# Reading a nanobody interface on a DM2 domain

The target is a DM2 domain-containing protein from a candidate division WOR-3 bacterium, and the binder is a 113-residue nanobody. Nothing here was measured in a lab: structures and binding effects alike are computational predictions.

Target sequence: MPRGQALMNRTVKLTEAMQPVFGPGKTIKVRDINKKLWAYIKKHKLMSGEGPLMKRTIKLTPELQALMGKKVSVKVGEMMKLLWKYINANKLF

Starting nanobody: DVQLVESGGGLVQPGGSLRLSCAASESISIYFFMAWYRQGPGEQRELVAVILFDGNTDYADSVKGRFTISRDNAKNMVYLLMSNLRPEDTAVYYCNRDISSPWGQGTQVTVSS

Structure prediction before any mutation:
């Protein structure tokens, strides 16, 4: 393994439901997850609200609902917790 | 965009300790991981330590056992506790959440007898 990069090069398995957000293929590296998730949010203009980031919301597309639950939106601070819950429930990491 | 400000660097003798701080202008709980990097004179920037959302950590072989990454979500802080410092640890240290994101100014650590 490359020095100091083992965890960053470790992969998360991608379900088909994750591919619209995280890209085609069966896996994604840890190092790429922040960029892909936030690029998707920015591309689709999903964040709304004013002031501190934790007071803002993310509108859930059907693709994000598959990962985070059937809700119209979630608080920005809940989003990563829901993603981790999905990953753990499906034993993807 | 996320602002990250590094601090806590300084001049120390070999064997000394420092705690670096990374103050984030927004919640770090929005990221799958946070990481520390460093760049020595004439060198490429290298990964030093990483901490995942679930608390898992990993380190470069050159610092394993001497450095500890940690975070405080309530304060939007990431830390790097450095122990048993060596001259080869001399570098500018940076925190980031993705290598393609803008880098801060960093904080200089100089280990010299």
């Amino acid at each position: 393994m490359p020095r100091g990069q083992a965890l960053m090069n470790r992969t998360v398995k991608l379900t088909e439901a994750m591919q619209p957000v995280f890209g085609p293929g069966k896996t994604i590296k840890v190092r790429d997850i922040n960029k892909k998730l936030w690029a998707y949010i920015k591309k689709h203009k999903l964040m709304s609200g004013e002031g501190p980031l934790m007071k803002r919301t993310i509108k859930l597309t059907p693709e994000l609902q598959a990962l985070m639950g059937k809700k119209v939106s979630v608080k920005v601070g809940e989003m990563m917790k829901l993603l981790w819950k999905y990953i753990n429930a499906n034993k993807l990491f | 965009d996320v602002q990250l400000v590094e601090s806590g660097g300084g001049l120390v003798q070999p064997g000394g300790s420092l705690r670096l701080s990374c103050a984030a202008s927004e919640s770090i709980s929005i990221y799958f991981f946070m990481a520390w990097y460093r760049q020595g004179p004439g060198e490429q920037r290298e990964l030093v330590a990483v901490i995942l959302f679930d608390g898992n950590t990993d380190y470069a072989d050159s610092v394993k056992g001497r450095f500890t990454i940690s975070r405080d979500n309530a304060k939007n802080m990431v830390y790097l506790l450095m122990s048993n410092l060596r001259p080869e640890d001399t570098a500018v240290y940076y925190c980031n959440r993705d290598i393609s994101s803008p880098w801060g100014q960093g904080t200089q650590v100089t280990v010299s007898s």

Residues are numbered sequentially along each chain, without an antibody numbering scheme. The starting design sits against a largely helical surface. In its CDR1, I30, Y31, F32 and F33 lie along the target helix running from V30 to W38, with F32 also reaching the target's M80, W84 and I87. In CDR2, L52, F53 and D54 gather around the target's W84, while V50 and D58 meet its L7. The framework touches the target's N-terminal stretch, and R97 in CDR3 forms a backbone hydrogen bond with the target's N34.

1. When L52K is applied, predicted binding weakens sharply. This CDR2 leucine rests against the target's L7, W84 and F93, and with lysine the nanobody has no reliable pose. A charged amine is probably costly among such greasy neighbors.

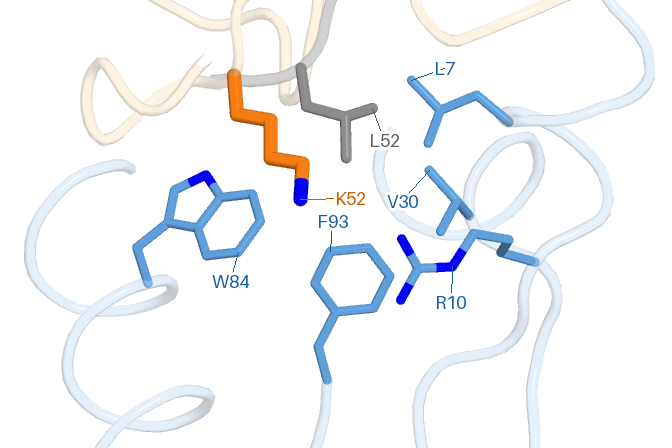
L52K beside the target's L7, W84 and F93, with the old side chain gray, the new one orange and target residues blue. Dashes in these pictures mark polar contacts in a single prediction; the text follows the consensus of the predictions, so the two can differ.

2. In the T57I mutant, predicted recognition of the target is poorer. Threonine and isoleucine both merely graze the target's L7 from CDR2, so the contacts don't explain the loss.

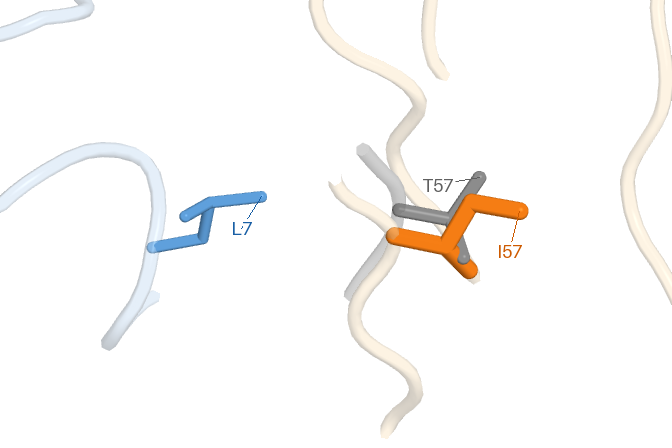
T57I next to the target's L7.

3. Consider Y31G, which is predicted to make binding much worse. The CDR1 tyrosine lies against the target's N34 and W38, and the glycine mutant cannot be placed with confidence. Glycine removes the ring and loosens the backbone, and either could matter.

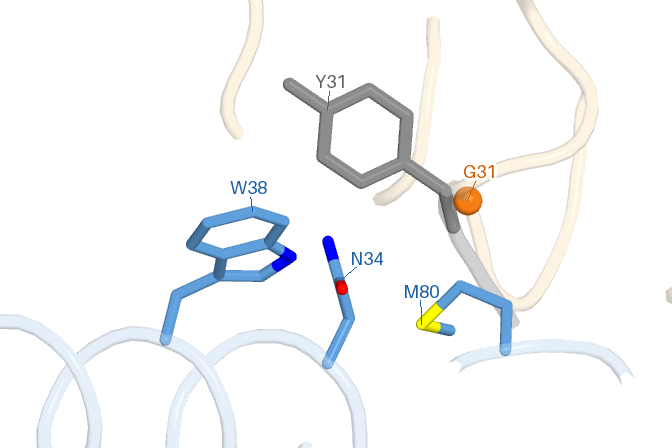
Y31G with the target's N34, W38 and M80.

4. Relative to the best design so far, S29D weakens the modelled association. This CDR1 serine brushes the target's M54, G77 and M80, and aspartate brushes just the methionines. They offer its charge no partner, which may explain the loss despite a salt bridge appearing between the binder's D61 and the target's R3.

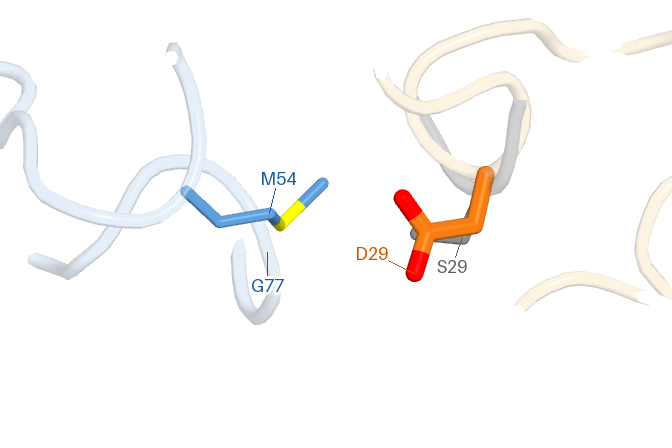
S29D near the target's M54 and G77.

5. When V50P is applied, predicted binding strengthens, and the change is carried forward. Proline sits against the target's L7 and M8, just as valine does. The contacts don't show why it helps, though proline may stiffen the start of CDR2 while keeping it nonpolar.

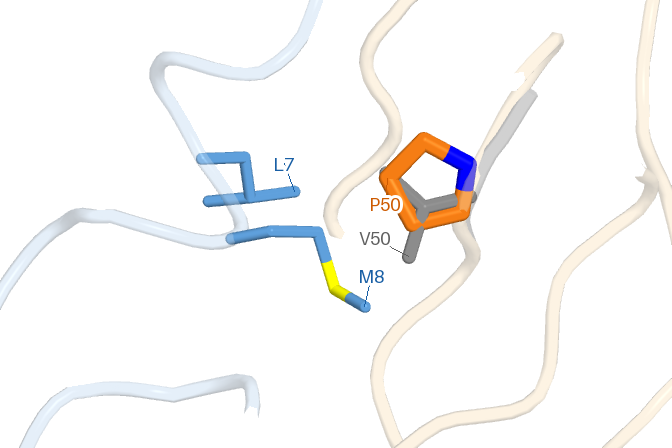
V50P against the target's L7 and M8.

6. In the N56D mutant, computed binding is poorer. The CDR2 asparagine only skims the target's L7, R10 and F93, and aspartate skims L7 and R10. An acid near an arginine might look attractive, but no salt bridge appears.

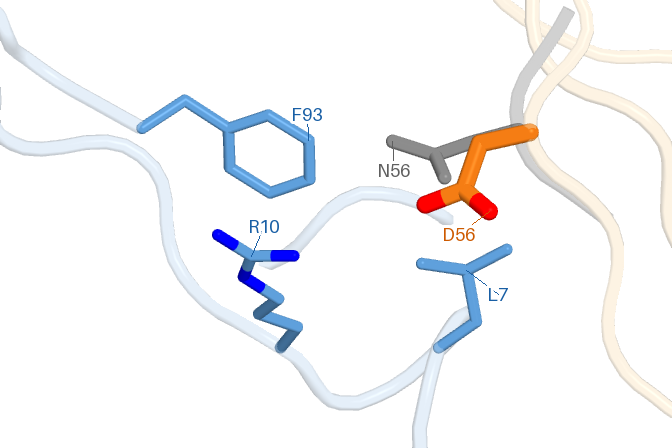
N56D with the target's L7, R10 and F93.

7. Consider Y31T, which brings a large drop in predicted binding. No trustworthy pose emerges. Threonine retains a hydroxyl, but seems too short to cover the target's N34 and W38 as tyrosine does.

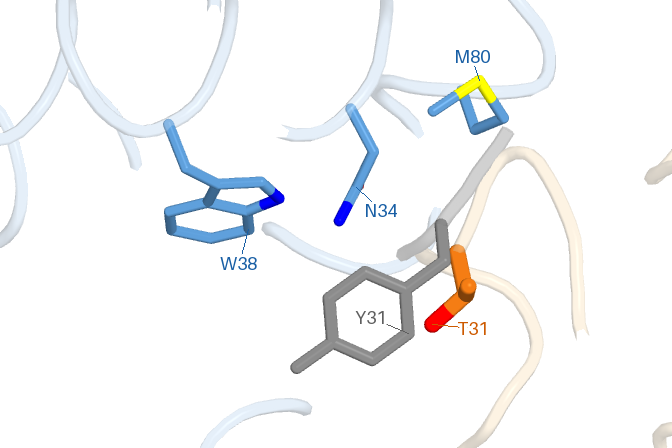
Y31T near the target's N34, W38 and M80.

8. Compared with the best design so far, D58G leaves the predicted association about the same, and it is not kept. The CDR2 aspartate leans on the target's L7 and hydrogen-bonds to its backbone, whereas glycine only lightly touches R3, G4 and L7. The bond may be worth little, or a new salt bridge from the binder's D1 to the target's K42 may offset its loss.

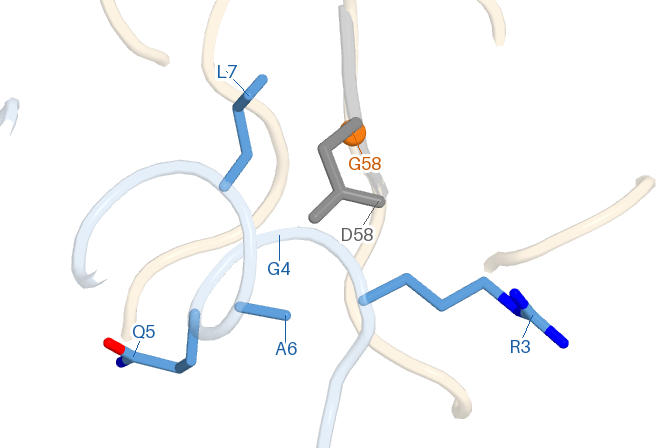
D58G along the target's R3, G4, Q5, A6 and L7.

9. With Y31N applied, predicted binding falls steeply. Asparagine still meets the target's N34 but loses W38. The binder's E26 also loses a hydrogen bond to the target's L53 backbone, and its F32 leaves the target's I87. This suggests that tyrosine helps seat the whole loop.

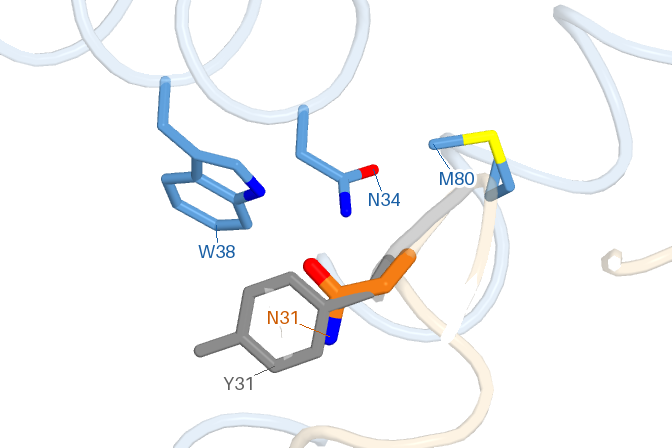
Y31N alongside the target's N34, W38 and M80.

10. In the F53K mutant, predicted recognition is far poorer. The CDR2 phenylalanine nestles against the target's M80, K81 and W84, while lysine leaves the binding pose uncertain. It gives up a flat ring and would bring a positive charge near K81, both plausible penalties.

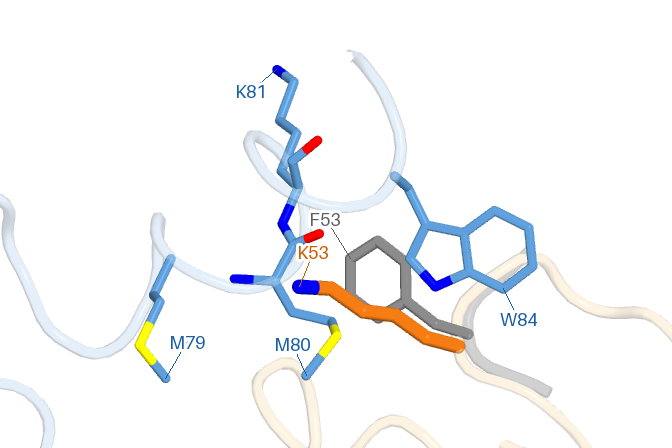
F53K laid onto the earlier design's pose, with the target's M79, M80, K81 and W84.

11. Consider Y31Q, which also makes predicted binding much worse. Glutamine reaches farther than asparagine, yet yields no dependable pose. Taken with the glycine, threonine and asparagine mutants, it suggests that the target's N34 and W38 call for a broad ring.

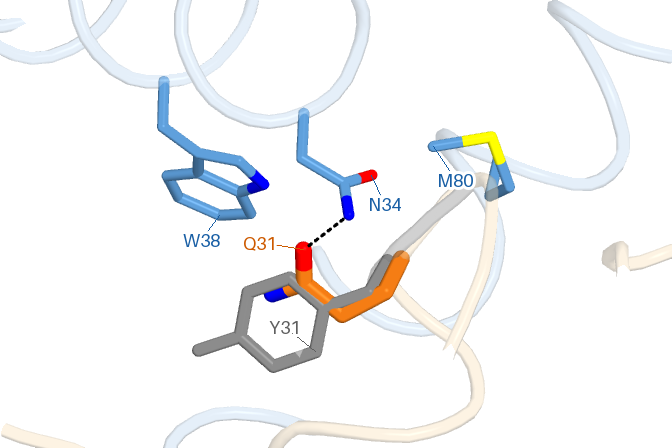
Y31Q beside the target's N34, W38 and M80.

12. Relative to the best design so far, D54N strengthens the modelled association, so it joins V50P. Both side chains rest on the target's W84 from CDR2. They are nearly the same shape, so the likely benefit is removing a negative charge from beside the indole ring.

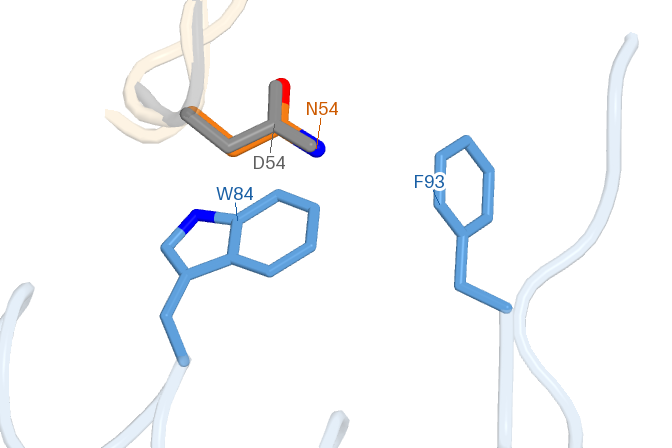
D54N with the target's W84 and F93.

13. When N56D is applied with N54 now in place, predicted binding holds about steady, and the change is not kept. Asparagine here lies against the target's L7, while aspartate makes glancing contact with L7, R10 and F93. These contacts don't explain why the earlier penalty is absent.

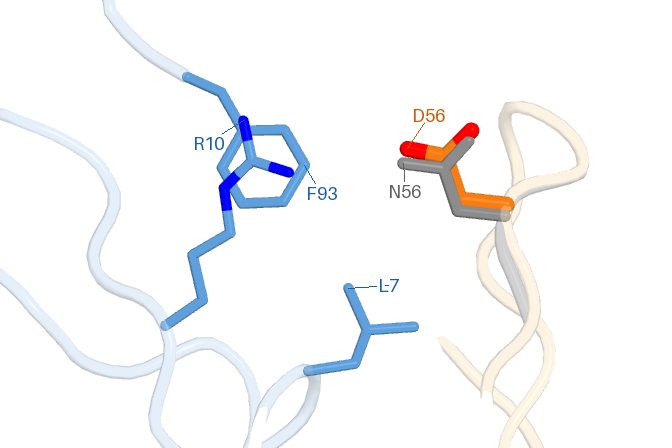
N56D near the target's L7, R10 and F93.

14. In the F32T mutant, computed binding is far poorer. This CDR1 phenylalanine fills a hydrophobic pocket formed by the target's V30, I33, M80, W84 and I87, and makes a backbone hydrogen bond with N34. Threonine retains only V30. The binder's I30 also loses the target's W38, and its Y31 loses N34, as though emptying the pocket unseats the loop.

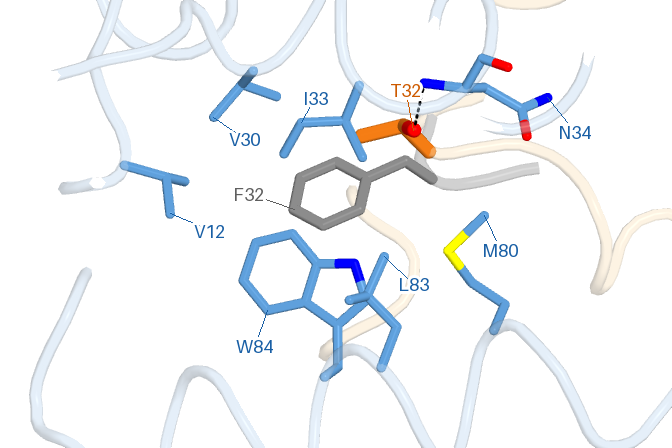
F32T among the target's V30, I33, N34, M80, L83 and W84.

15. Consider F33R, which is expected to worsen binding greatly. This CDR1 phenylalanine covers the target's M8, V30, R31 and N34, with a backbone hydrogen bond to N34. Arginine gives no convincing pose, perhaps because it puts a positive charge on a partly nonpolar patch beside R31.

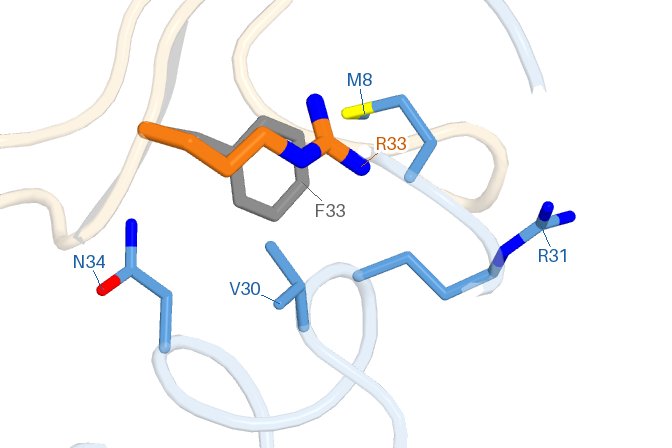
F33R with the target's M8, V30, R31 and N34.

16. Against the best design so far, F53Y strengthens the predicted association and is carried forward. Tyrosine keeps the ring against the target's M80, K81 and W84. Elsewhere, I99 in CDR3 settles onto the target's N34 and W38, while the binder's E26 loses the target's P52. The added hydroxyl has no evident bonding partner, so the gain may come from a small shift in seating.

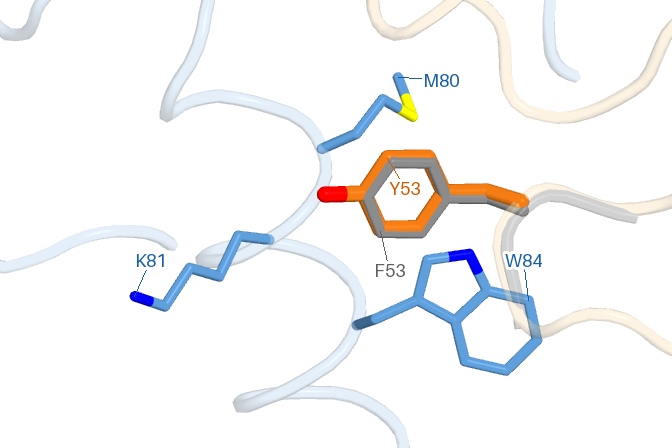
F53Y against the target's M80, K81 and W84.

17. When N56D is applied to the design carrying Y53, predicted binding weakens. Aspartate grazes the target's L7 and F93 but no longer R10. The binder's I30 loses the target's V76, and its I99 loses N34 and W38. The cost of this change seems to depend on the surrounding design, but it helps in none of them.

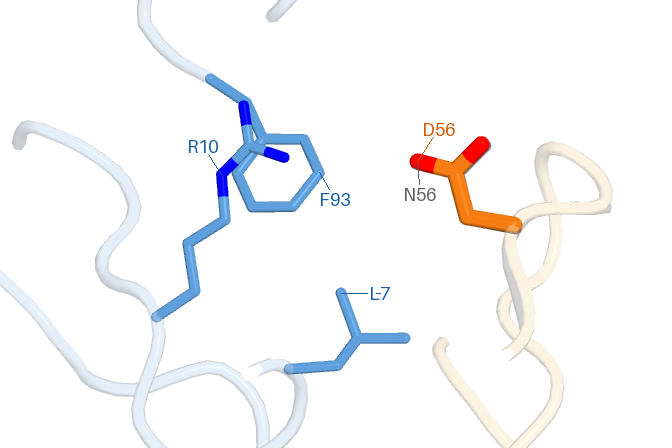
N56D beside the target's L7, R10 and F93.

18. In the F32Y mutant, predicted recognition is much poorer, and the pose becomes unreliable. Phenylalanine here is enclosed by the target's V30, I33, M80, L83, W84 and I87. The same addition of a hydroxyl that helps at position 53 probably finds neither room nor a partner in this pocket.

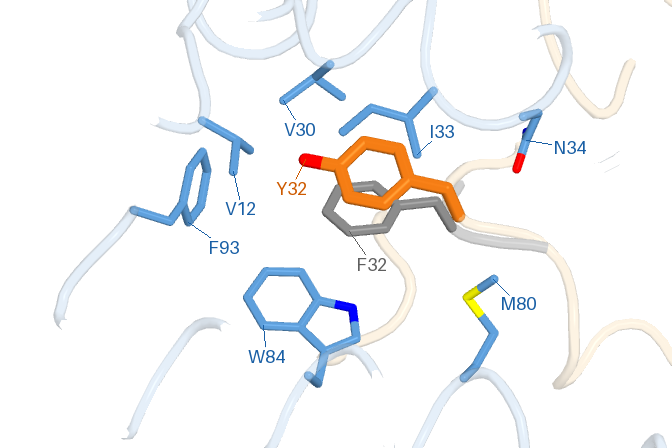
F32Y laid onto the earlier design's pose, with the target's V30, I33, N34, M80 and W84.

19. Consider I30F, which lowers predicted binding sharply. The CDR1 isoleucine touches the target's W38 and V76. Phenylalanine keeps these and the backbone hydrogen bond to W38, and adds L53, M54 and G77, while the binder's E26 regains the target's P52. However, the binder's D58 loses a hydrogen bond to the target's A6 backbone, and its I99 loses N34 and W38. The bulkier ring may win local contact at the expense of the overall fit.

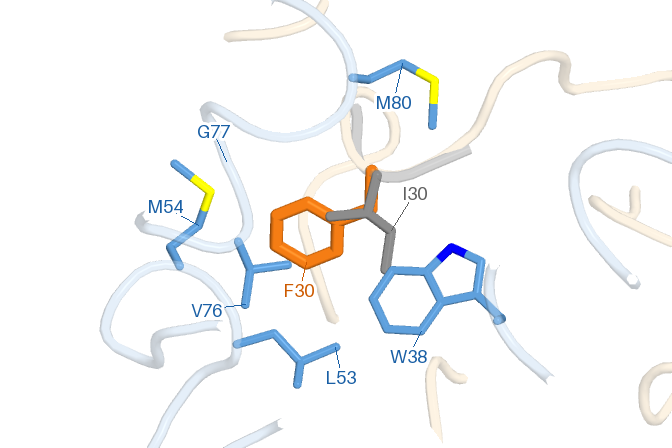
I30F among the target's W38, L53, M54, V76 and G77.

The best design overall is V50P+F53Y+D54N, with every change in CDR2. Its modelled interface is confident, and it is predicted to bind far better than the starting design.

Final nanobody: DVQLVESGGGLVQPGGSLRLSCAASESISIYFFMAWYRQGPGEQRELVAPILYNGNTDYADSVKGRFTISRDNAKNMVYLLMSNLRPEDTAVYYCNRDISSPWGQGTQVTVSS

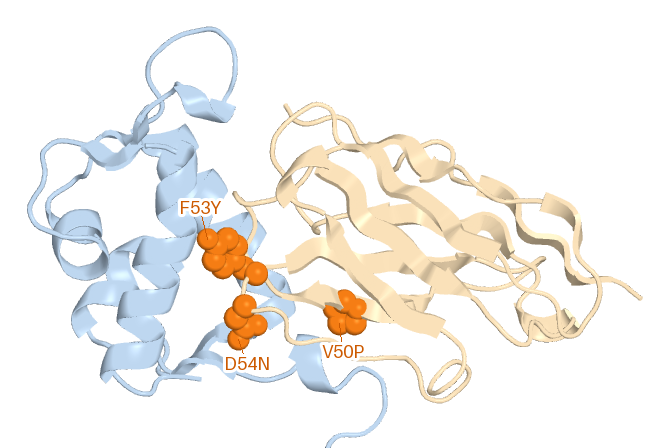
The final complex, with the target pale blue, the binder pale orange and the side chains that differ from the start as orange spheres.

So what does this target want from a binder? The predictions favor an aromatic core in CDR1: tyrosine at 31 against the target's N34 and W38, phenylalanine at 32 in the hydrophobic pocket, and phenylalanine at 33 over the target's M8 and V30. Beside them, position 30 does better with isoleucine than with a bulky ring.

In CDR2, they favor proline at 50 against the target's L7 and M8, and a group around its W84: leucine at 52, tyrosine at 53 and neutral asparagine at 54. The aspartate at 58 appears more dispensable, despite its hydrogen bonding.

The predictions argue against positive charges at 33, 52 and 53, aspartate at 29, 54 or 56, isoleucine at 57, small or polar replacements for the ring at 31, and either shrinking F32 or giving it a hydroxyl. The favored changes all keep their existing target partners, refining shape or polarity while leaving the CDR1 core intact.